User: The target is a polysaccharide deacetylase family protein from Enterobacterales.

Target sequence: MKRIHLSFDDGPHPVNTLQILETLKEYNIKATFFVLGERVKNYGSIVEEIIAEGHRVGNHTYDHKDLTTLSEQEITDEIRTTEKLIAQHAPVDHIIRPPYGSRNTKVNNGACNLNCVSACF

Starting nanobody, numbered sequentially: QVQLVESGGGLVQPGGSLRLSCAASGFTSSIDFYGWYRQAPGKQRELVARFYTSGSTGYADSVKGRFTISGDNAKNTVYLQMNSLKPEDTAVYYCNAADRGSGPLGYYNPYWGQGTQVTVSS

In silico complex, binder last:
């Protein structure tokens, strides 16, 4: 049986994320929201609504940089800072989606230092 | 059948205290977290406090230092101690709890109580 897994990146957005939540509720669909730390700082209440409606929250780094351009420590800082911001509003599931889908050994090592399940290969 | 029953609401003067309780029953899976939300007339509901059954807690900025959430995992009960109450705290307070159940993607199954009124007025 084929399954469709909905996910949304780059949120939370003060209008669009709330509209998506209303639509998902109408169709009784669950999704994963990969959020940016800089947006969680300003819109943490929307992260709380994501959890209240039964969805999952994942980590999309702090400010959407291409992680392959960063040092291993900078990658760890991007992920860790965002994880701490998420934790104020939601359970931390230790899942990450890198911006642009960009991955290399440094990105994987930086994420693995934080025990992020989807990044430990 | 899952049921959340809130109690402890009422009328209190500014500066007063109330303690809300929420007793959960009927869960077939372990509860992952509880939350207290509130909704005042004409406003969107907002998270007040969250209790994770691991022991961690979180609070809205508007209640930090005044409200304390705590839980008794053995009784499937969560409490909200509300001190230094202000008229702005007037709202219906809803208990929320979630488990993951046996779902294939680890999404949460959220449940809600019917709410208890808190009114802060002189």
């Amino acid at each position: 049986m084929k399954r469709i897994h909905l996910s949304f990146d780059d949120g939370p957005h003060p209008v669009n994320t709330l509209q998506i939540l209303e639509t998902l509720k109408e169709y009784n669909i669950k999704a994963t929201f990969f959020v940016l730390g800089e947006r969680v700082k300003n819109y943490g209440s929307i992260v709380e609504e994501i959890i209240a409606e039964g969805h999952r929250v994942g980590n999309h780094t702090y400010d959407h940089k291409d992680l392959t351009t960063l040092s291993e420590q900078e990658i760890t800082d991007e992920i860790r800072t965002t994880e701490k911001l998420i934790a104020q509003h939601a359970p931390v599931d230790h899942i990450i989606r890198p911006p642009y889908g960009s991955r290399n050994t440094k990105v994987n090592n930086g994420a693995c230092n934080l025990n992020c399940v989807s990044a430990c290969f | 059948q899952v049921q959340l029953v809130e109690s402890g609401g009422g009328l209190v003067q500014p500066g007063g205290s109330l303690r809300l309780s929420c007793a959960a029953s009927g869960f077939t899976s372990s509860i992952d977290f509880y939350g207290w939300y509130r909704q005042a007339p004409g406003k969107q509901r907002e998270l007040v406090a969250r209790f994770y059954t691991s022991g961690s807690t979180g609070y809205a900025d508007s209640v930090k230092g005044r409200f304390t959430i705590s839980g008794d995992n053995a009784k499937n009960t969560v409490y909200l101690q509300m001190n230094s109450l202000k008229p702005e705290d007037t709202a219906v307070y809803y208990c929320n709890a979630a488990d993951r159940g046996s779902g294939p993607l680890g999404y949460y199954n959220p449940y809600w109580g019917q709410g208890t009124q808190v009114t802060v007025s002189s």

Reply: All structures and binding effects here are computed by a model, not measured.

User: What happens with Tyr52→Glu and Arg100→Leu in the nanobody?

Reply: In CDR2, Tyr52 rests against target Ala90 and Pro91 and hydrogen-bonds to the Ala90 backbone. In CDR3, Arg100 forms a salt bridge with target Asp93, though it also lies near the like-charged Arg56. The variant is predicted to bind far worse and has no reliable pose. Losing the salt bridge or the aromatic packing could be responsible.

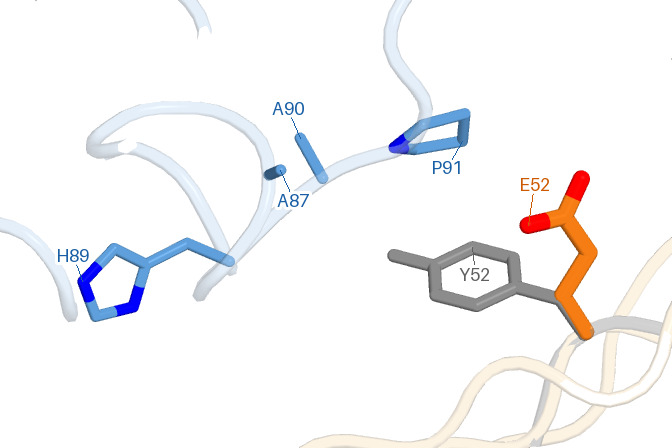
Tyr52→Glu overlaid on the starting pose near target Ala90 and Pro91, with the old side chain gray, the new one orange and target residues blue. The close-ups each come from a single predicted structure, whose polar contacts are dashed; only those that persist from model to model count as bonds in the text.

User: What about Gly106→Leu with Tyr108→Met?

Reply: Both are in CDR3. Gly106 only grazes target Arg56, while Tyr108 lies against target Gly54 and Pro91 and shares a backbone hydrogen bond with Gly54. The pair is computed to be strongly unfavorable, so the starting design remains the template. No dependable pose emerges, perhaps because the loop needs glycine's flexibility or the ring's broad surface.

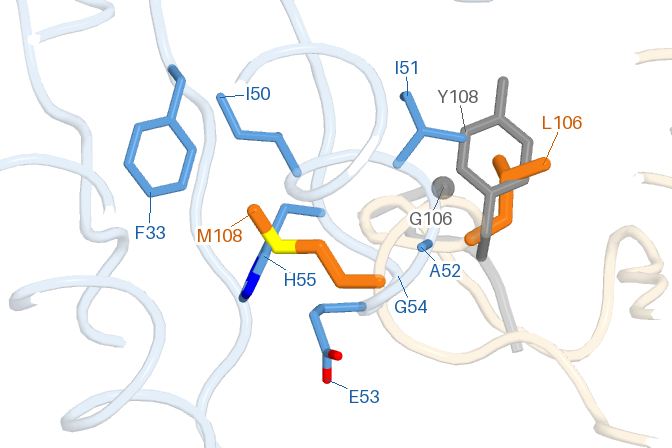
Tyr108→Met and Gly106→Leu overlaid on the starting pose near target Ile51, Gly54 and His55.

User: And Tyr52→Glu with Leu105→Gly?

Reply: Tyr52 sits on target Ala90 and Pro91. Leu105, in CDR3, touches target His5 and hydrogen-bonds to Arg56 through its own backbone. This variant is predicted to bind better and becomes the template. Glu52 still meets Pro91, Gly105 keeps the backbone bond, and the binder's Arg50 now reaches Ala90. Neither original side chain appears essential, which casts suspicion on Arg100→Leu in the first variant.

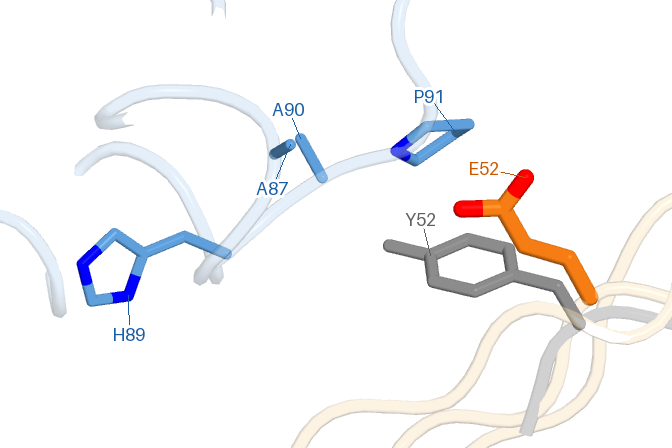
Tyr52→Glu beside target Ala87, His89, Ala90 and Pro91.

User: How do Gly106→Thr and Tyr107→Val fare?

Reply: Gly106 brushes target Arg56, and Tyr107 spreads across target Lys30, Ala31 and Arg56. Predicted binding is much worse, and the complex cannot be placed with confidence. Both new residues branch close to the backbone, which may restrict the loop's shape.

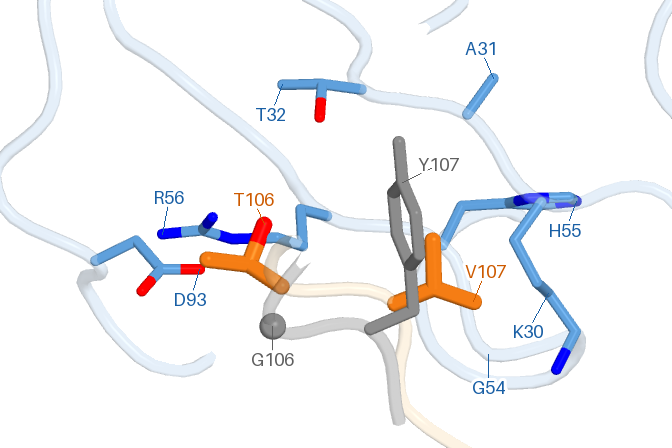
Tyr107→Val and Gly106→Thr overlaid on the template's pose near target Lys30, Ala31 and Arg56.

User: Suppose the edits are Gly106→Asn and Pro110→Phe.

Reply: Gly106 has only its faint contact with target Arg56, and Pro110, later in CDR3, rests on target Gly54. The combination is computed to be highly unfavorable, with no trustworthy pose. Glycine permits unusual backbone angles and proline restricts them, so either edit might reshape the loop.

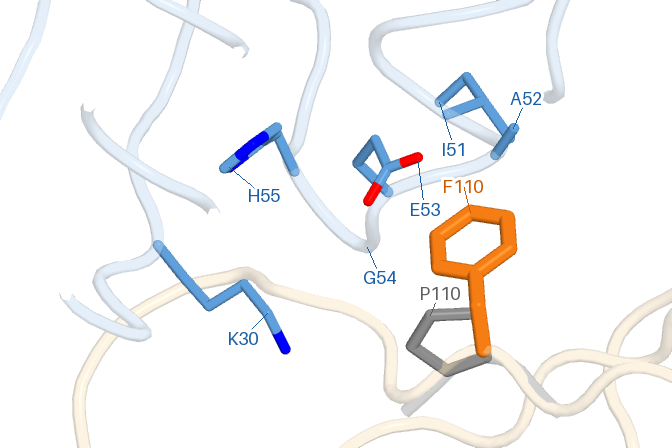
Pro110→Phe overlaid on the template's pose near target Ala52, Glu53 and Gly54.

User: What do Tyr107→Gln and Tyr108→Trp do?

Reply: Tyr107 covers target Lys30, Ala31 and Arg56. Tyr108 contacts target Gly54 and Pro91, and its backbone hydrogen-bonds to Lys30 and Gly54. The edits are computed to be favorable, and both enter the template.

Gln107 keeps Lys30 and Ala31, trades Arg56 for His55, and hydrogen-bonds to target Thr32. Trp108 preserves the old contacts with a larger ring. The binder's Glu52 also gains packing and a hydrogen bond at target Val92, and its Asn109 bonds to Lys30. The added polar contacts may explain the gain, but neither edit can be credited alone.

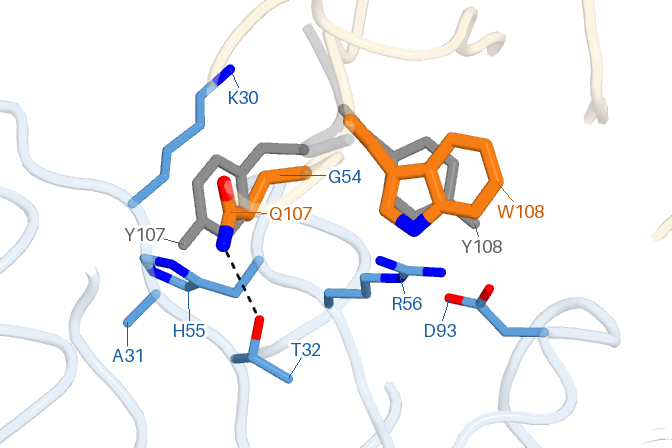
Tyr108→Trp and Tyr107→Gln among target Lys30, Ala31, Thr32, Gly54 and His55.

User: How about Phe33→Tyr with Pro110→Gly?

Reply: Phe33, in CDR1, nestles against target Ile51 and Pro91, while Pro110 lies on target Gly54. The variant is predicted to bind much worse, and its placement is uncertain. A hydroxyl may be unwelcome on that nonpolar patch, or glycine may leave CDR3 too loose.

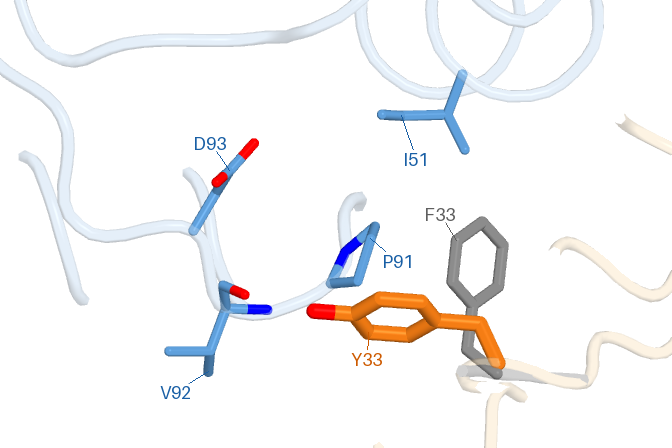
Phe33→Tyr overlaid on the template's pose near target Ile51 and Pro91.

User: What comes of Pro104→Tyr and Gln107→Phe?

Reply: Pro104, in CDR3, touches target His5. Gln107 contacts target Lys30, Ala31 and His55 and bonds to Thr32. The pair is computed to be roughly neutral, and the template stays. Tyr104 meets target Arg3, and Phe107 recovers the original tyrosine's contacts without the Thr32 bond. The binder's Glu52 loses Val92, and its Arg50 loses Pro91. New ring packing may offset these losses.

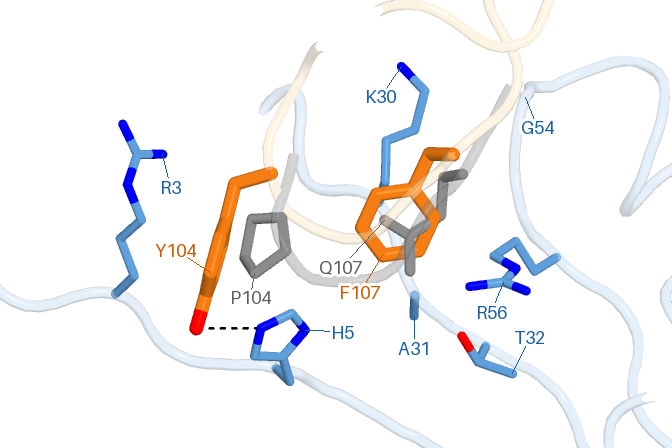
Gln107→Phe and Pro104→Tyr near target Arg3, His5, Lys30 and Arg56.

User: And Phe33→Met with Glu52→Asp?

Reply: Phe33 sits on target Ile51 and Pro91. Glu52 touches target Pro91 and Val92 and hydrogen-bonds to the Val92 backbone. These edits are computed to be very unfavorable, leaving no credible pose. Methionine lacks the flat ring and aspartate has a shorter reach, so either could weaken the hold around Pro91.

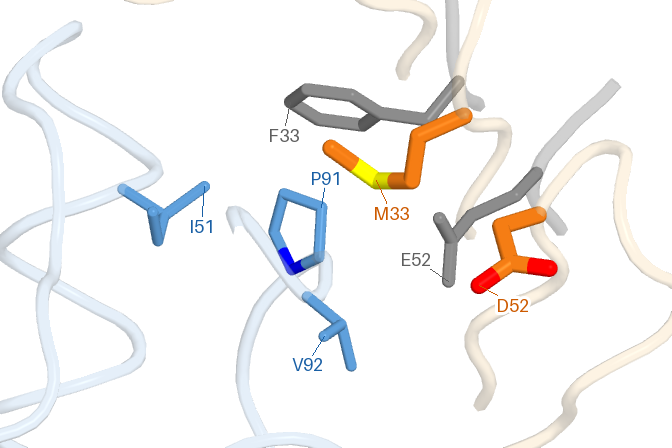
Phe33→Met and Glu52→Asp near target Ile51, Pro91 and Val92.

User: What does Gly106→Tyr do alone?

Reply: Gly106 makes just a glancing contact with target Arg56. The edit is predicted to make binding far worse, with no settled pose. Leucine, threonine and asparagine here also accompanied large predicted losses, so the position probably needs glycine's small size or backbone freedom.

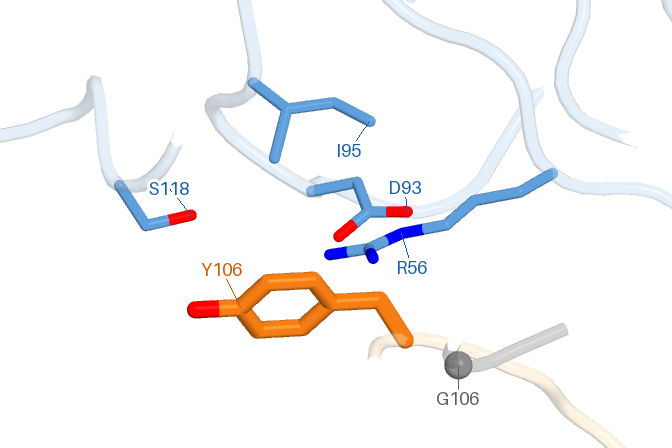
Gly106→Tyr overlaid on the template's pose near target Arg56, Asp93 and Ile95.

User: And Phe33→Leu alone?

Reply: Phe33 spans target Ile51 and Pro91. Leucine there is computed to be strongly unfavorable. It keeps Pro91 but misses Ile51, while the binder's Arg50 loses Pro91 and its Glu52 loses Val92. Being hydrophobic seems insufficient: the phenyl ring's shape probably fits this patch and steadies neighboring contacts.

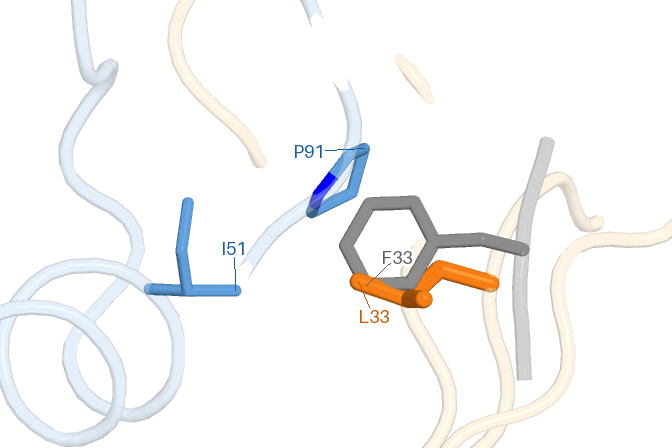
Phe33→Leu beside target Ile51 and Pro91.

User: What about Arg50→Asn with Gly105→Leu?

Reply: Arg50, in CDR2, hydrogen-bonds to the backbones of target Ala87 and Ala90 and lies against Ala90 and Pro91. Gly105 bonds to target Arg56 through its backbone. The variant is predicted to bind far worse and lacks a reliable pose. The starting design accommodates Leu105, so the likelier cause is that asparagine cannot match arginine's reach.

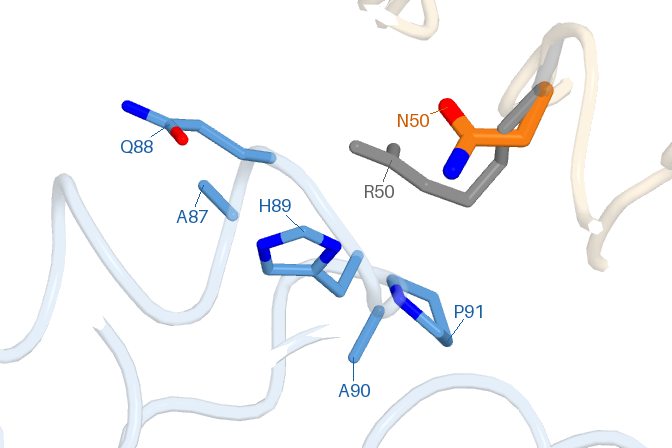
Arg50→Asn overlaid on the template's pose near target Ala87, Ala90 and Pro91.

User: How do Gly58→Tyr and Gln107→Glu turn out?

Reply: Gly58, in CDR2, has no consistent contact with the target. Gln107 bonds to target Thr32 and touches Lys30, Ala31 and His55. The variant is predicted to bind better, making it the new template. Tyr58 settles against target Ala87. Glu107 keeps Lys30 and Ala31 and now hydrogen-bonds to target His5. The extra packing could help, as could a negative charge near Lys30 and Arg56, but their shares are unknown.

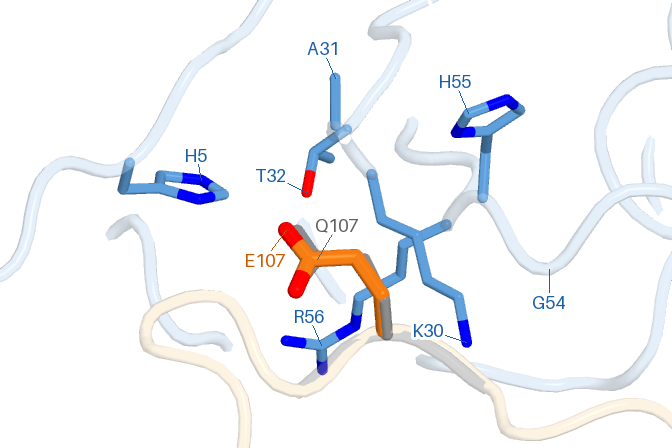
Gln107→Glu near target His5, Lys30, Ala31 and Thr32.

User: What happens with Ala98→Gln?

Reply: Ala98, at the base of CDR3, makes no lasting contact with the target. The edit is computed to be favorable and joins the template. Gln98 hydrogen-bonds to the backbone of target Ile51, which alanine's methyl group cannot do. That bond probably outweighs the accompanying losses: the binder's Leu47 gives up its bond to target Glu48 and its contact with His89, and Glu52 loses its bond to Val92.

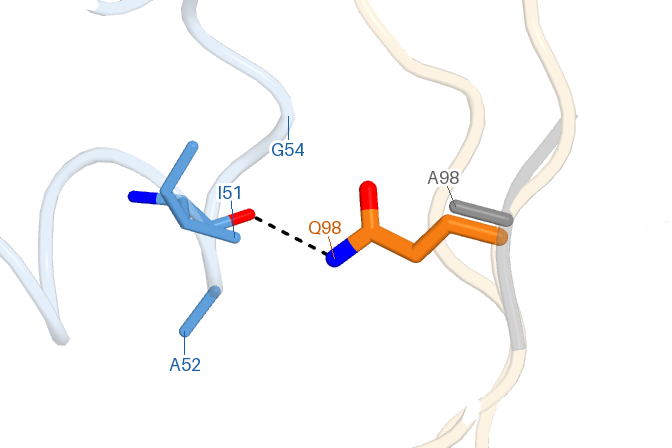
Ala98→Gln beside target Ile51, Ala52 and Gly54.

User: And Phe33→Leu with Arg100→Gly?

Reply: Phe33 rests on target Ile51 and Pro91, and Arg100 pairs with target Asp93 near Arg56. Predicted binding is much worse, with no dependable pose, so the template is kept. Leu33 alone is already computed to be costly, which leaves the effect of removing the salt bridge unclear.

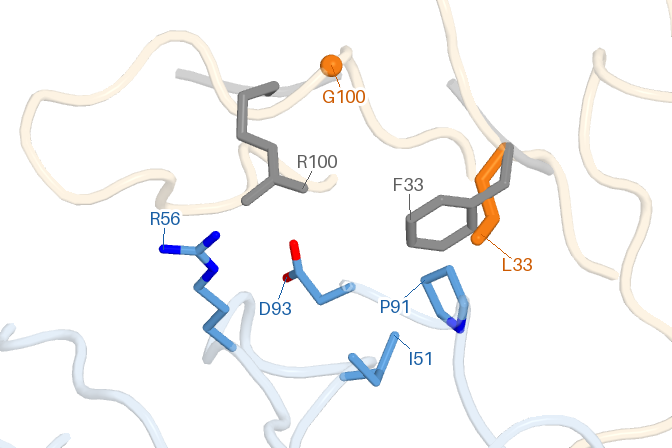
Phe33→Leu and Arg100→Gly overlaid on the template's pose near target Ile51, Arg56, Pro91 and Asp93.

User: Which design is best overall?

Reply: It carries Tyr52→Glu, Gly58→Tyr, Ala98→Gln, Leu105→Gly, Tyr107→Glu and Tyr108→Trp. It is predicted to bind far better than the starting design, with a confidently modelled interface.

Final sequence: QVQLVESGGGLVQPGGSLRLSCAASGFTSSIDFYGWYRQAPGKQRELVARFETSGSTYYADSVKGRFTISGDNAKNTVYLQMNSLKPEDTAVYYCNAQDRGSGPGGEWNPYWGQGTQVTVSS

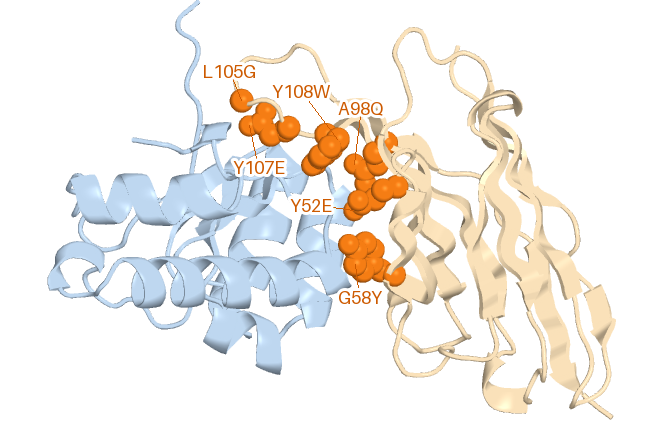
The final complex, with the target pale blue, the binder pale orange and side chains that differ from the start as orange spheres.

User: What does this target want from a binder?

Reply: The predictions favor close packing around target Ile51, Gly54 and Pro91, supplied by the binder's Phe33, an aromatic ring at 108 and Pro110. They also favor long polar side chains that reach the target's backbone: Arg50 for Ala87 and Ala90, and Gln98 for Ile51.

At the edges, the preferred design sets Tyr58 against target Ala87 and Gln88, and Glu107 against His5, although 107 also accepts glutamine or a ring. Glu52 and Gly105 work together without the bulk of the residues they replace. Arg100 pairs with target Asp93, and framework Arg45 with target Glu49 and Glu53, while framework Tyr37 and Trp112 cover target Ala52.

The clearest things to avoid are a side chain at 106 and the loss of Phe33. Replacing Arg50, Arg100 or Pro110 also looks risky, though that evidence comes only from paired edits.